# Reshaping a minibinder for a TerB family protein

The target is a TerB family tellurite resistance protein from a Bacteroidota bacterium, or possibly one domain of it.

Target sequence: MKDLIQHTGFKPSLAQISSKQAEIGRLLRKIKIKLSDSQFKALDMLLSVWLNFTPANGHLTDEAHYLQVYRLHTSKVQKAIFNLRPSITLSLDIAQANALIEALRDYKLFPSSYELMTINHIIQEIDKQTV

Starting minibinder, 68 residues: DELERIFERLAEELRKHNPEMAELFAEYAREIKESGSPNARRAFRRLLAFFERVLAYIKEQEEAAEAQ

Co-folded model of the target and the binder:
Amino acid sequence: MKDLIQHTGFKPSLAQISSKQAEIGRLLRKIKIKLSDSQFKALDMLLSVWLNFTPANGHLTDEAHYLQVYRLHTSKVQKAIFNLRPSITLSLDIAQANALIEALRDYKLFPSSYELMTINHIIQEIDKQTV
Amino acid sequence: DELERIFERLAEELRKHNPEMAELFAEYAREIKESGSPNARRAFRRLLAFFERVLAYIKEQEEAAEAQ
Repeated sequence: MKDLIQHTGFKPSLAQISSKQAEIGRLLRKIKIKLSDSQFKALDMLLSVWLNFTPANGHLTDEAHYLQVYRLHTSKVQKAIFNLRPSITLSLDIAQANALIEALRDYKLFPSSYELMTINHIIQEIDKQTV
Repeated sequence: DELERIFERLAEELRKHNPEMAELFAEYAREIKESGSPNARRAFRRLLAFFERVLAYIKEQEEAAEAQ
């Protein structure tokens, strides 16, 4: 992993270095969410529905968020769905976790409690690990 | 035509489970038809394939719930 200080060319004080190292460490933290195979199938369907029905023609902020969710779905969810296990750990960085919460927030299209429980579990795990 | 008849059958079935989602599929289908795009037929076939995935998931979840 590259040292951010080397790339900036600045000579900051020890306090500035410590603050930057803490910030970089926070950004590199992995959030790990344990899901059953059925919860993972629910997540795959929730994100698939979100990606198909979320307007792609929003302003720049909405487009960047859409791409983040698309990449998250492709790299973390669809890859795993082809070799499901009874317990799968979803490993996310902070940016991926935030994109996931934004996509799952206020989601109401599946009336079943199972999808709602899966959403709540994911949000609770992310909140617990980011506080 | 044939694709539209398939769509209406899937929409009727989805309404039994989730009428709000069935309306979203209908809105998307209308947008595709109204786009005037030369790719509209391909887009409509992709919508149908996704529609079938959604129904399969819902039925699978109902089977799992009934097995409990």

The site combines a helical stretch of the target, including Met45, Val49 and Phe53, with a loop carrying Leu109 and Phe110. Polar target residues such as Asp44, Ser48, Asn52 and Glu115 accompany this greasy surface. The binder meets it mainly with its second and third helices.

All structures and outcomes here are computed predictions, and nothing has been measured at the bench. Each variant applies swaps to the running best binder, initially the starting design, and only improvements carry forward.

## 1. Phe50Ile and Tyr57Met

Both positions lie on helix 3. Phe50 rests against target Ser48, Val49, Asn52 and Phe53, while Tyr57 covers target Ala42, Met45 and Phe110 and hydrogen-bonds to Glu115. Predicted affinity is far lower, and no reliable binding pose emerges. Losing two aromatic rings probably leaves too much surface uncovered.

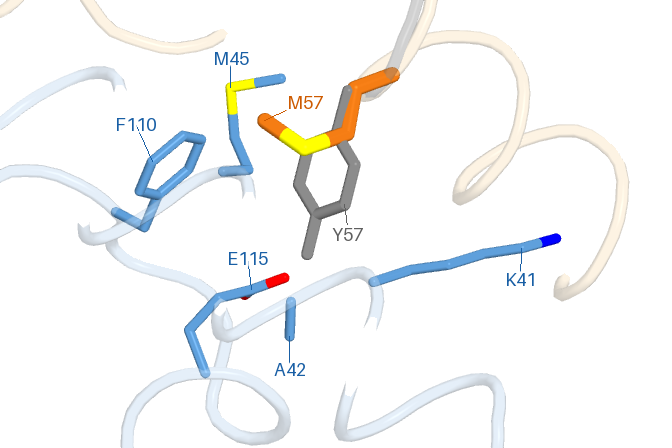
Tyr57Met laid onto the earlier pose, with the old side chain gray, the new one orange, and target residues including Met45 and Glu115 blue. Each close-up shows one of several predicted models, with close polar atoms joined by dashes; the discussion ignores those that don't recur across predictions.

## 2. Met21Phe and Tyr57His

Met21, on helix 2, touches target Leu109 and Phe110, and Tyr57 bonds to target Glu115. The modelled interaction gets much weaker, leaving the binder's placement uncertain. Histidine may fall short of the glutamate, or phenylalanine may crowd the loop.

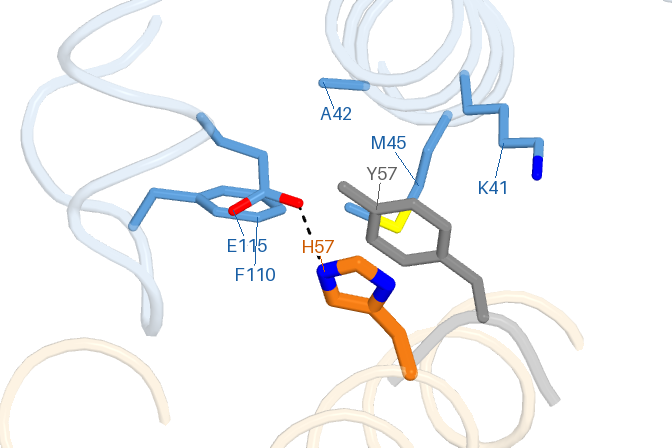
Tyr57His beside target Met45, Phe110 and Glu115.

## 3. Glu31Arg

Glu31, on helix 2, has no lasting contact with the target. With its charge reversed, the variant scores below the running best and lacks a dependable pose. The contacts do not explain why.

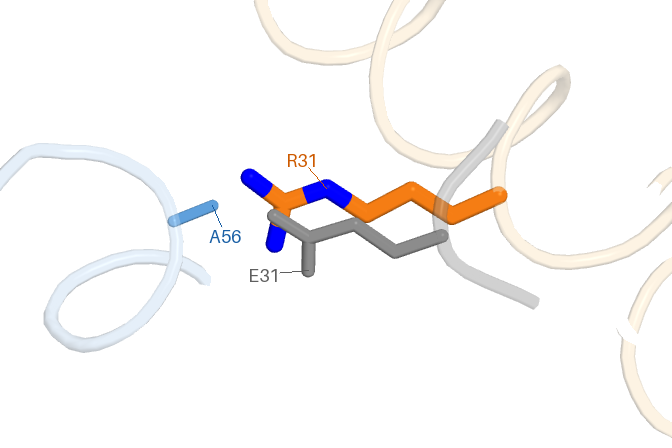
Glu31Arg with target Ala56.

## 4. Arg53Lys and Tyr57Phe

The binder's Arg53, on helix 3, forms a salt bridge with target Asp44 and a hydrogen bond to Ser48. Lysine keeps its charge, while phenylalanine keeps Tyr57's ring without the hydroxyl. Predicted affinity is much lower, with no clear docking arrangement. Specific hydrogen bonds may matter at either position, beyond charge or ring shape.

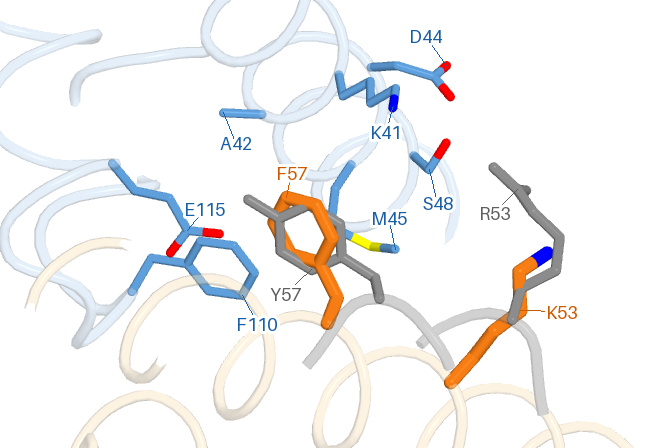
Tyr57Phe and Arg53Lys near target Asp44, Ser48 and Glu115.

## 5. Arg53Tyr

Here only the arginine that engages target Asp44 and Ser48 changes. The variant scores far below the running best and cannot be placed reliably. A neutral, rigid ring cannot form the salt bridge and may fit this polar spot poorly.

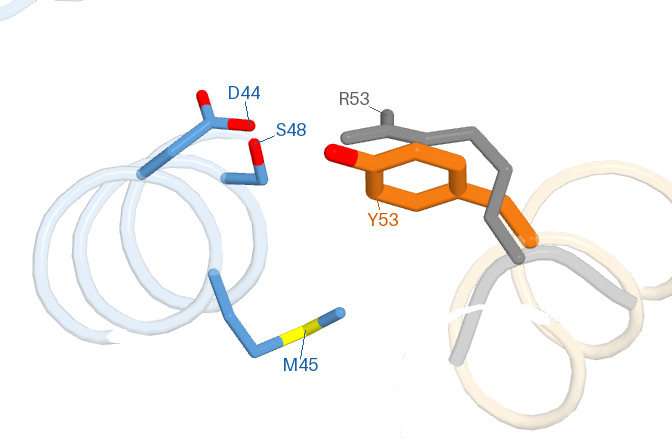
Arg53Tyr beside target Asp44, Met45 and Ser48.

## 6. Glu20Arg and Leu24Phe

Both helix 2 residues touch target Leu109, and Leu24 also meets target Phe53. The modelled interaction gets weaker, and its geometry becomes uncertain. Either the reversed charge or the added bulk could be responsible.

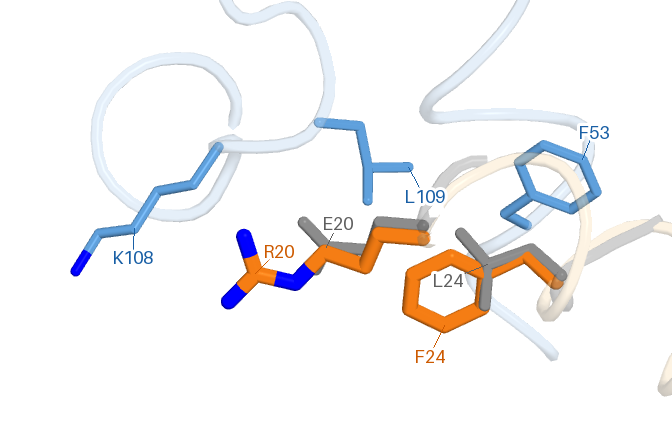
Leu24Phe and Glu20Arg near target Phe53, Lys108 and Leu109.

## 7. Tyr28Met and Arg53Thr

Tyr28, on helix 2, leans on target Phe53, while binder Arg53 pairs with target Asp44. The result is far lower predicted affinity and no trustworthy pose. Short, neutral threonine probably cannot stand in for arginine, though methionine's share is unknown.

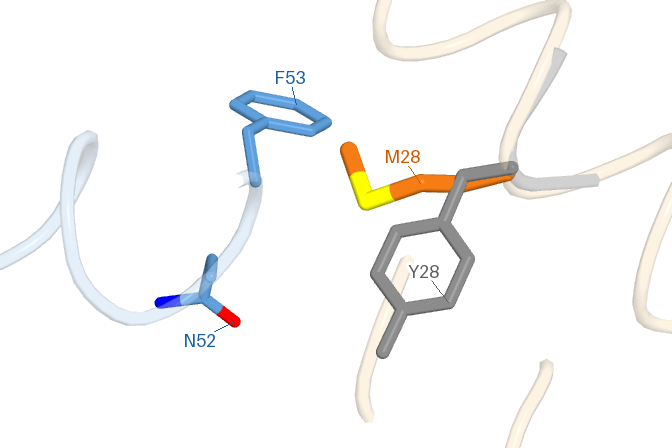
Tyr28Met laid onto the earlier pose, beside target Asn52 and Phe53.

## 8. Phe25Gly and Arg53Tyr

Phe25 is another helix 2 contact for target Phe53, and binder Arg53 supplies the bridge to target Asp44. This pair scores far below the running best, without a settled pose. Arg53Tyr is damaging by itself, and glycine may also remove packing and loosen the helix.

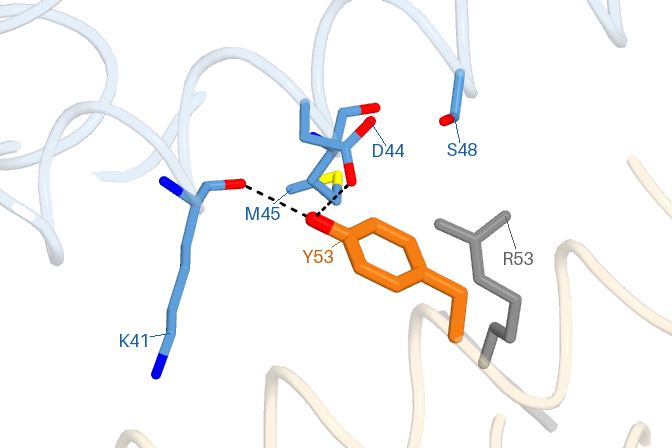
Arg53Tyr among target Lys41, Asp44, Met45 and Ser48.

## 9. Gln61Arg

Gln61, toward the end of helix 3, only grazes target Tyr114 and Glu115. Predicted affinity is higher, and this variant becomes the running best. Arg61 lies against target Tyr114, probably because its long chain and flat, charged tip suit an aromatic ring.

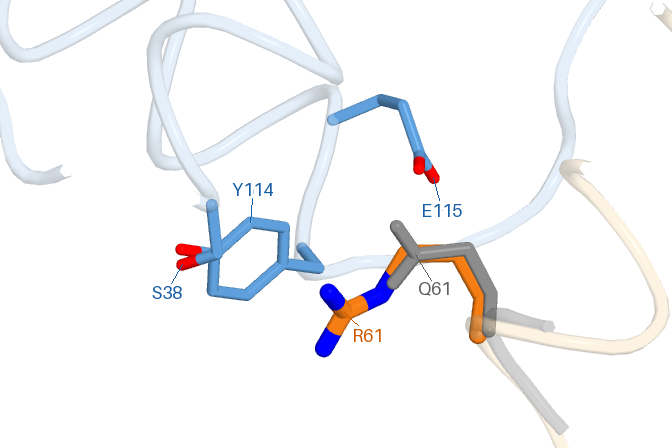
Gln61Arg near target Ser38, Tyr114 and Glu115.

## 10. Asn18Arg and Met21Tyr

Asn18, in a binder loop, hydrogen-bonds to the backbone of target Leu109. Met21 sits against target Leu109 and Phe110. With both replaced, the modelled interaction gets much weaker.

Arg18 merely brushes target Pro111, Ser112 and Glu115. Tyr21 bonds to target Tyr107 and keeps Leu109 but loses Phe110. Binder Phe51 also replaces Phe25 against target Phe53, suggesting an unfavorable shift of the whole binder.

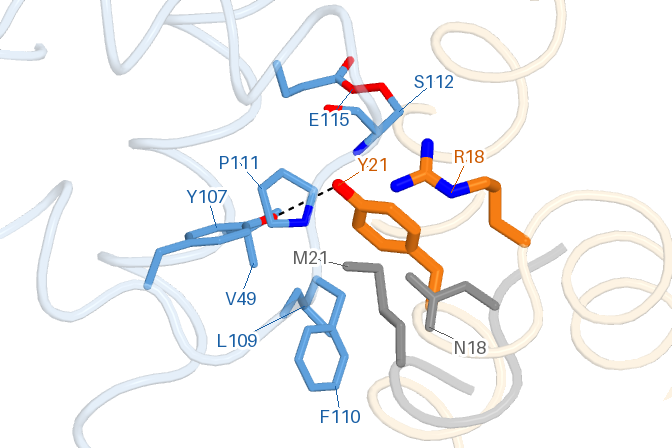
Met21Tyr and Asn18Arg with target residues including Tyr107, Leu109, Phe110 and Glu115.

## 11. Arg53Asn and Tyr57Val

These swaps shorten the helix 3 side chains that reach target Asp44 and Glu115. Predicted affinity is far lower, and no convincing pose remains. Both replacements probably lack the reach for those acidic partners, and valine has no hydroxyl to offer.

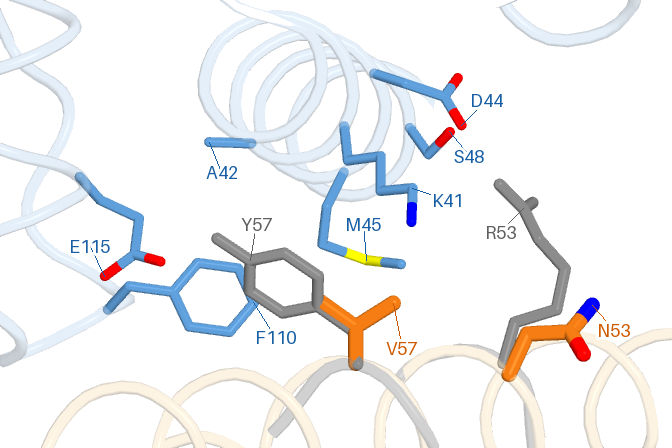
Tyr57Val and Arg53Asn laid onto the earlier pose, near target Asp44, Met45 and Glu115.

## 12. Tyr28Lys and Ala65Glu

Tyr28 touches target Phe53, while Ala65, late in helix 3, has no regular partner. The variant scores above the running best, so both swaps join Arg61.

Lys28 keeps the contact with target Phe53 and adds a hydrogen bond to the backbone of Asn52. Glu65 only skims target Ser112. Lysine's greasy stem and polar tip offer the likelier explanation, although neither swap is tested alone.

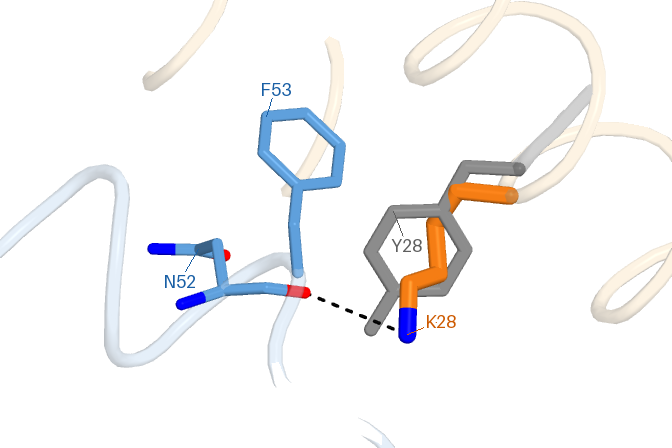
Tyr28Lys beside target Asn52 and Phe53.

## 13. Phe50Asn and Tyr57Asn

Phe50 covers the patch around target Val49, and Tyr57 meets target Ala42, Met45 and Glu115. The modelled interaction gets far weaker, with no dependable placement. Small polar amides are probably poor substitutes for rings on these partly hydrophobic surfaces.

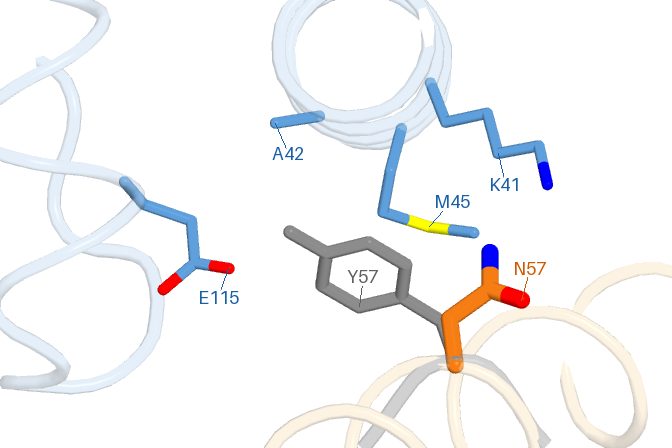
Tyr57Asn laid onto the earlier pose, near target Ala42, Met45 and Glu115.

## 14. Lys28Tyr and Arg61Gln

Lys28 engages target Asn52 and Phe53, and Arg61 rests on target Tyr114. Both return to their starting identities while Glu65 stays. Predicted affinity is much lower.

Tyr28 touches target Phe53 without the backbone bond, and Gln61 hardly reaches target Tyr114 or Glu115. This supports the value of Lys28 and Arg61 together, since Glu65 does not make up for them.

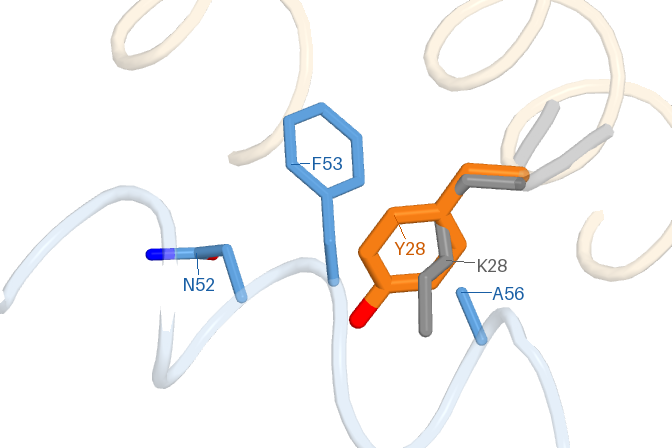
Lys28Tyr near target Asn52, Phe53 and Ala56.

## 15. Asn18Arg and Glu62Ala

By now Asn18 makes only glancing contact with target Leu109, and Glu62, on helix 3, has no steady partner. The modelled interaction gets stronger, and both swaps are kept.

Arg18 forms a salt bridge with target Glu115, while Ala62 stays out of the interface. Binder Glu20 and Leu24 gain contact with target Phe110, and binder Met21 leaves target Leu109. The bridge plausibly helps, but Asn18Arg also appears in variant 10, where none forms. Its value seems to depend on the surrounding sequence, perhaps position 21.

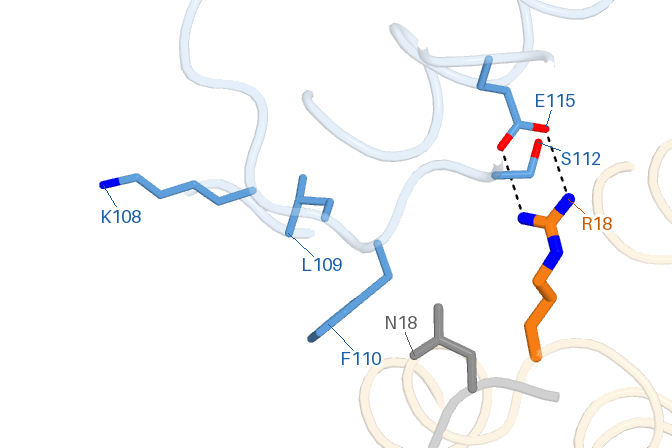
Asn18Arg near target Leu109, Phe110 and Glu115.

## 16. Ala11Val and Phe50Leu

Ala11, on helix 1, makes no consistent contact, whereas Phe50 spans target Ser48, Val49, Asn52 and Phe53. Predicted affinity is about the same, and the running best stands.

Val11 remains out of contact, and Leu50 retains only target Ser48 and Asn52. Binder Lys28 loses its backbone bond, while binder Arg53 regains its bond to target Ser48. These changes may roughly cancel.

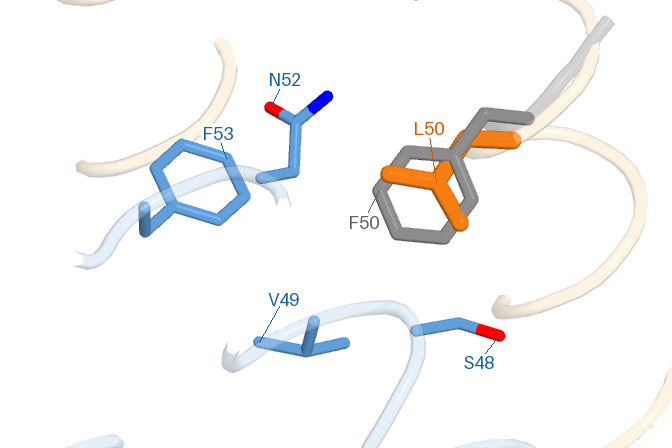
Phe50Leu against target Ser48, Val49, Asn52 and Phe53.

## What this target wants

The overall best is variant 15, which scores far above the start and has a confidently modelled interface. It carries Asn18Arg, Tyr28Lys, Gln61Arg, Glu62Ala and Ala65Glu.

Final sequence: DELERIFERLAEELRKHRPEMAELFAEKAREIKESGSPNARRAFRRLLAFFERVLAYIKERAEAEEAQ

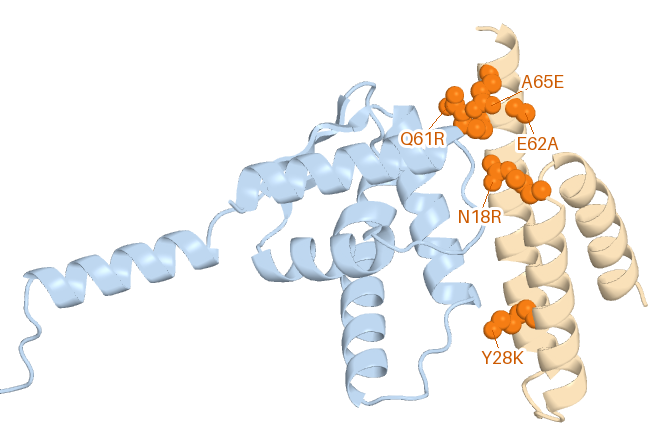
The final complex, with the target pale blue, the binder pale orange and side chains that differ from the start as orange spheres.

The predictions favor a hydrophobic center, with binder Leu24, Phe25 and Phe50 gathered around target Phe53. Leucine appears tolerable at position 50. At 57 they favor tyrosine, whose ring covers target Met45 while its hydroxyl reaches Glu115. Every variant replacing it fares much worse, though always with a second swap.

Around that center, they favor long, charged binder side chains: Arg18 for target Glu115, Lys28 for target Asn52 and Phe53, and Arg61 for target Tyr114. Only Arg61's benefit is isolated. In the final model, binder Glu60 also pairs with target Lys41, and binder Glu20 rests on target Phe110.

The predictions argue for keeping binder Arg53, even though it has no steady contact in the final model, and against arginine at position 31. They also disfavor replacing both rings at 50 and 57 with aliphatic or small polar side chains, and pairs of swaps that put an aromatic ring at position 21.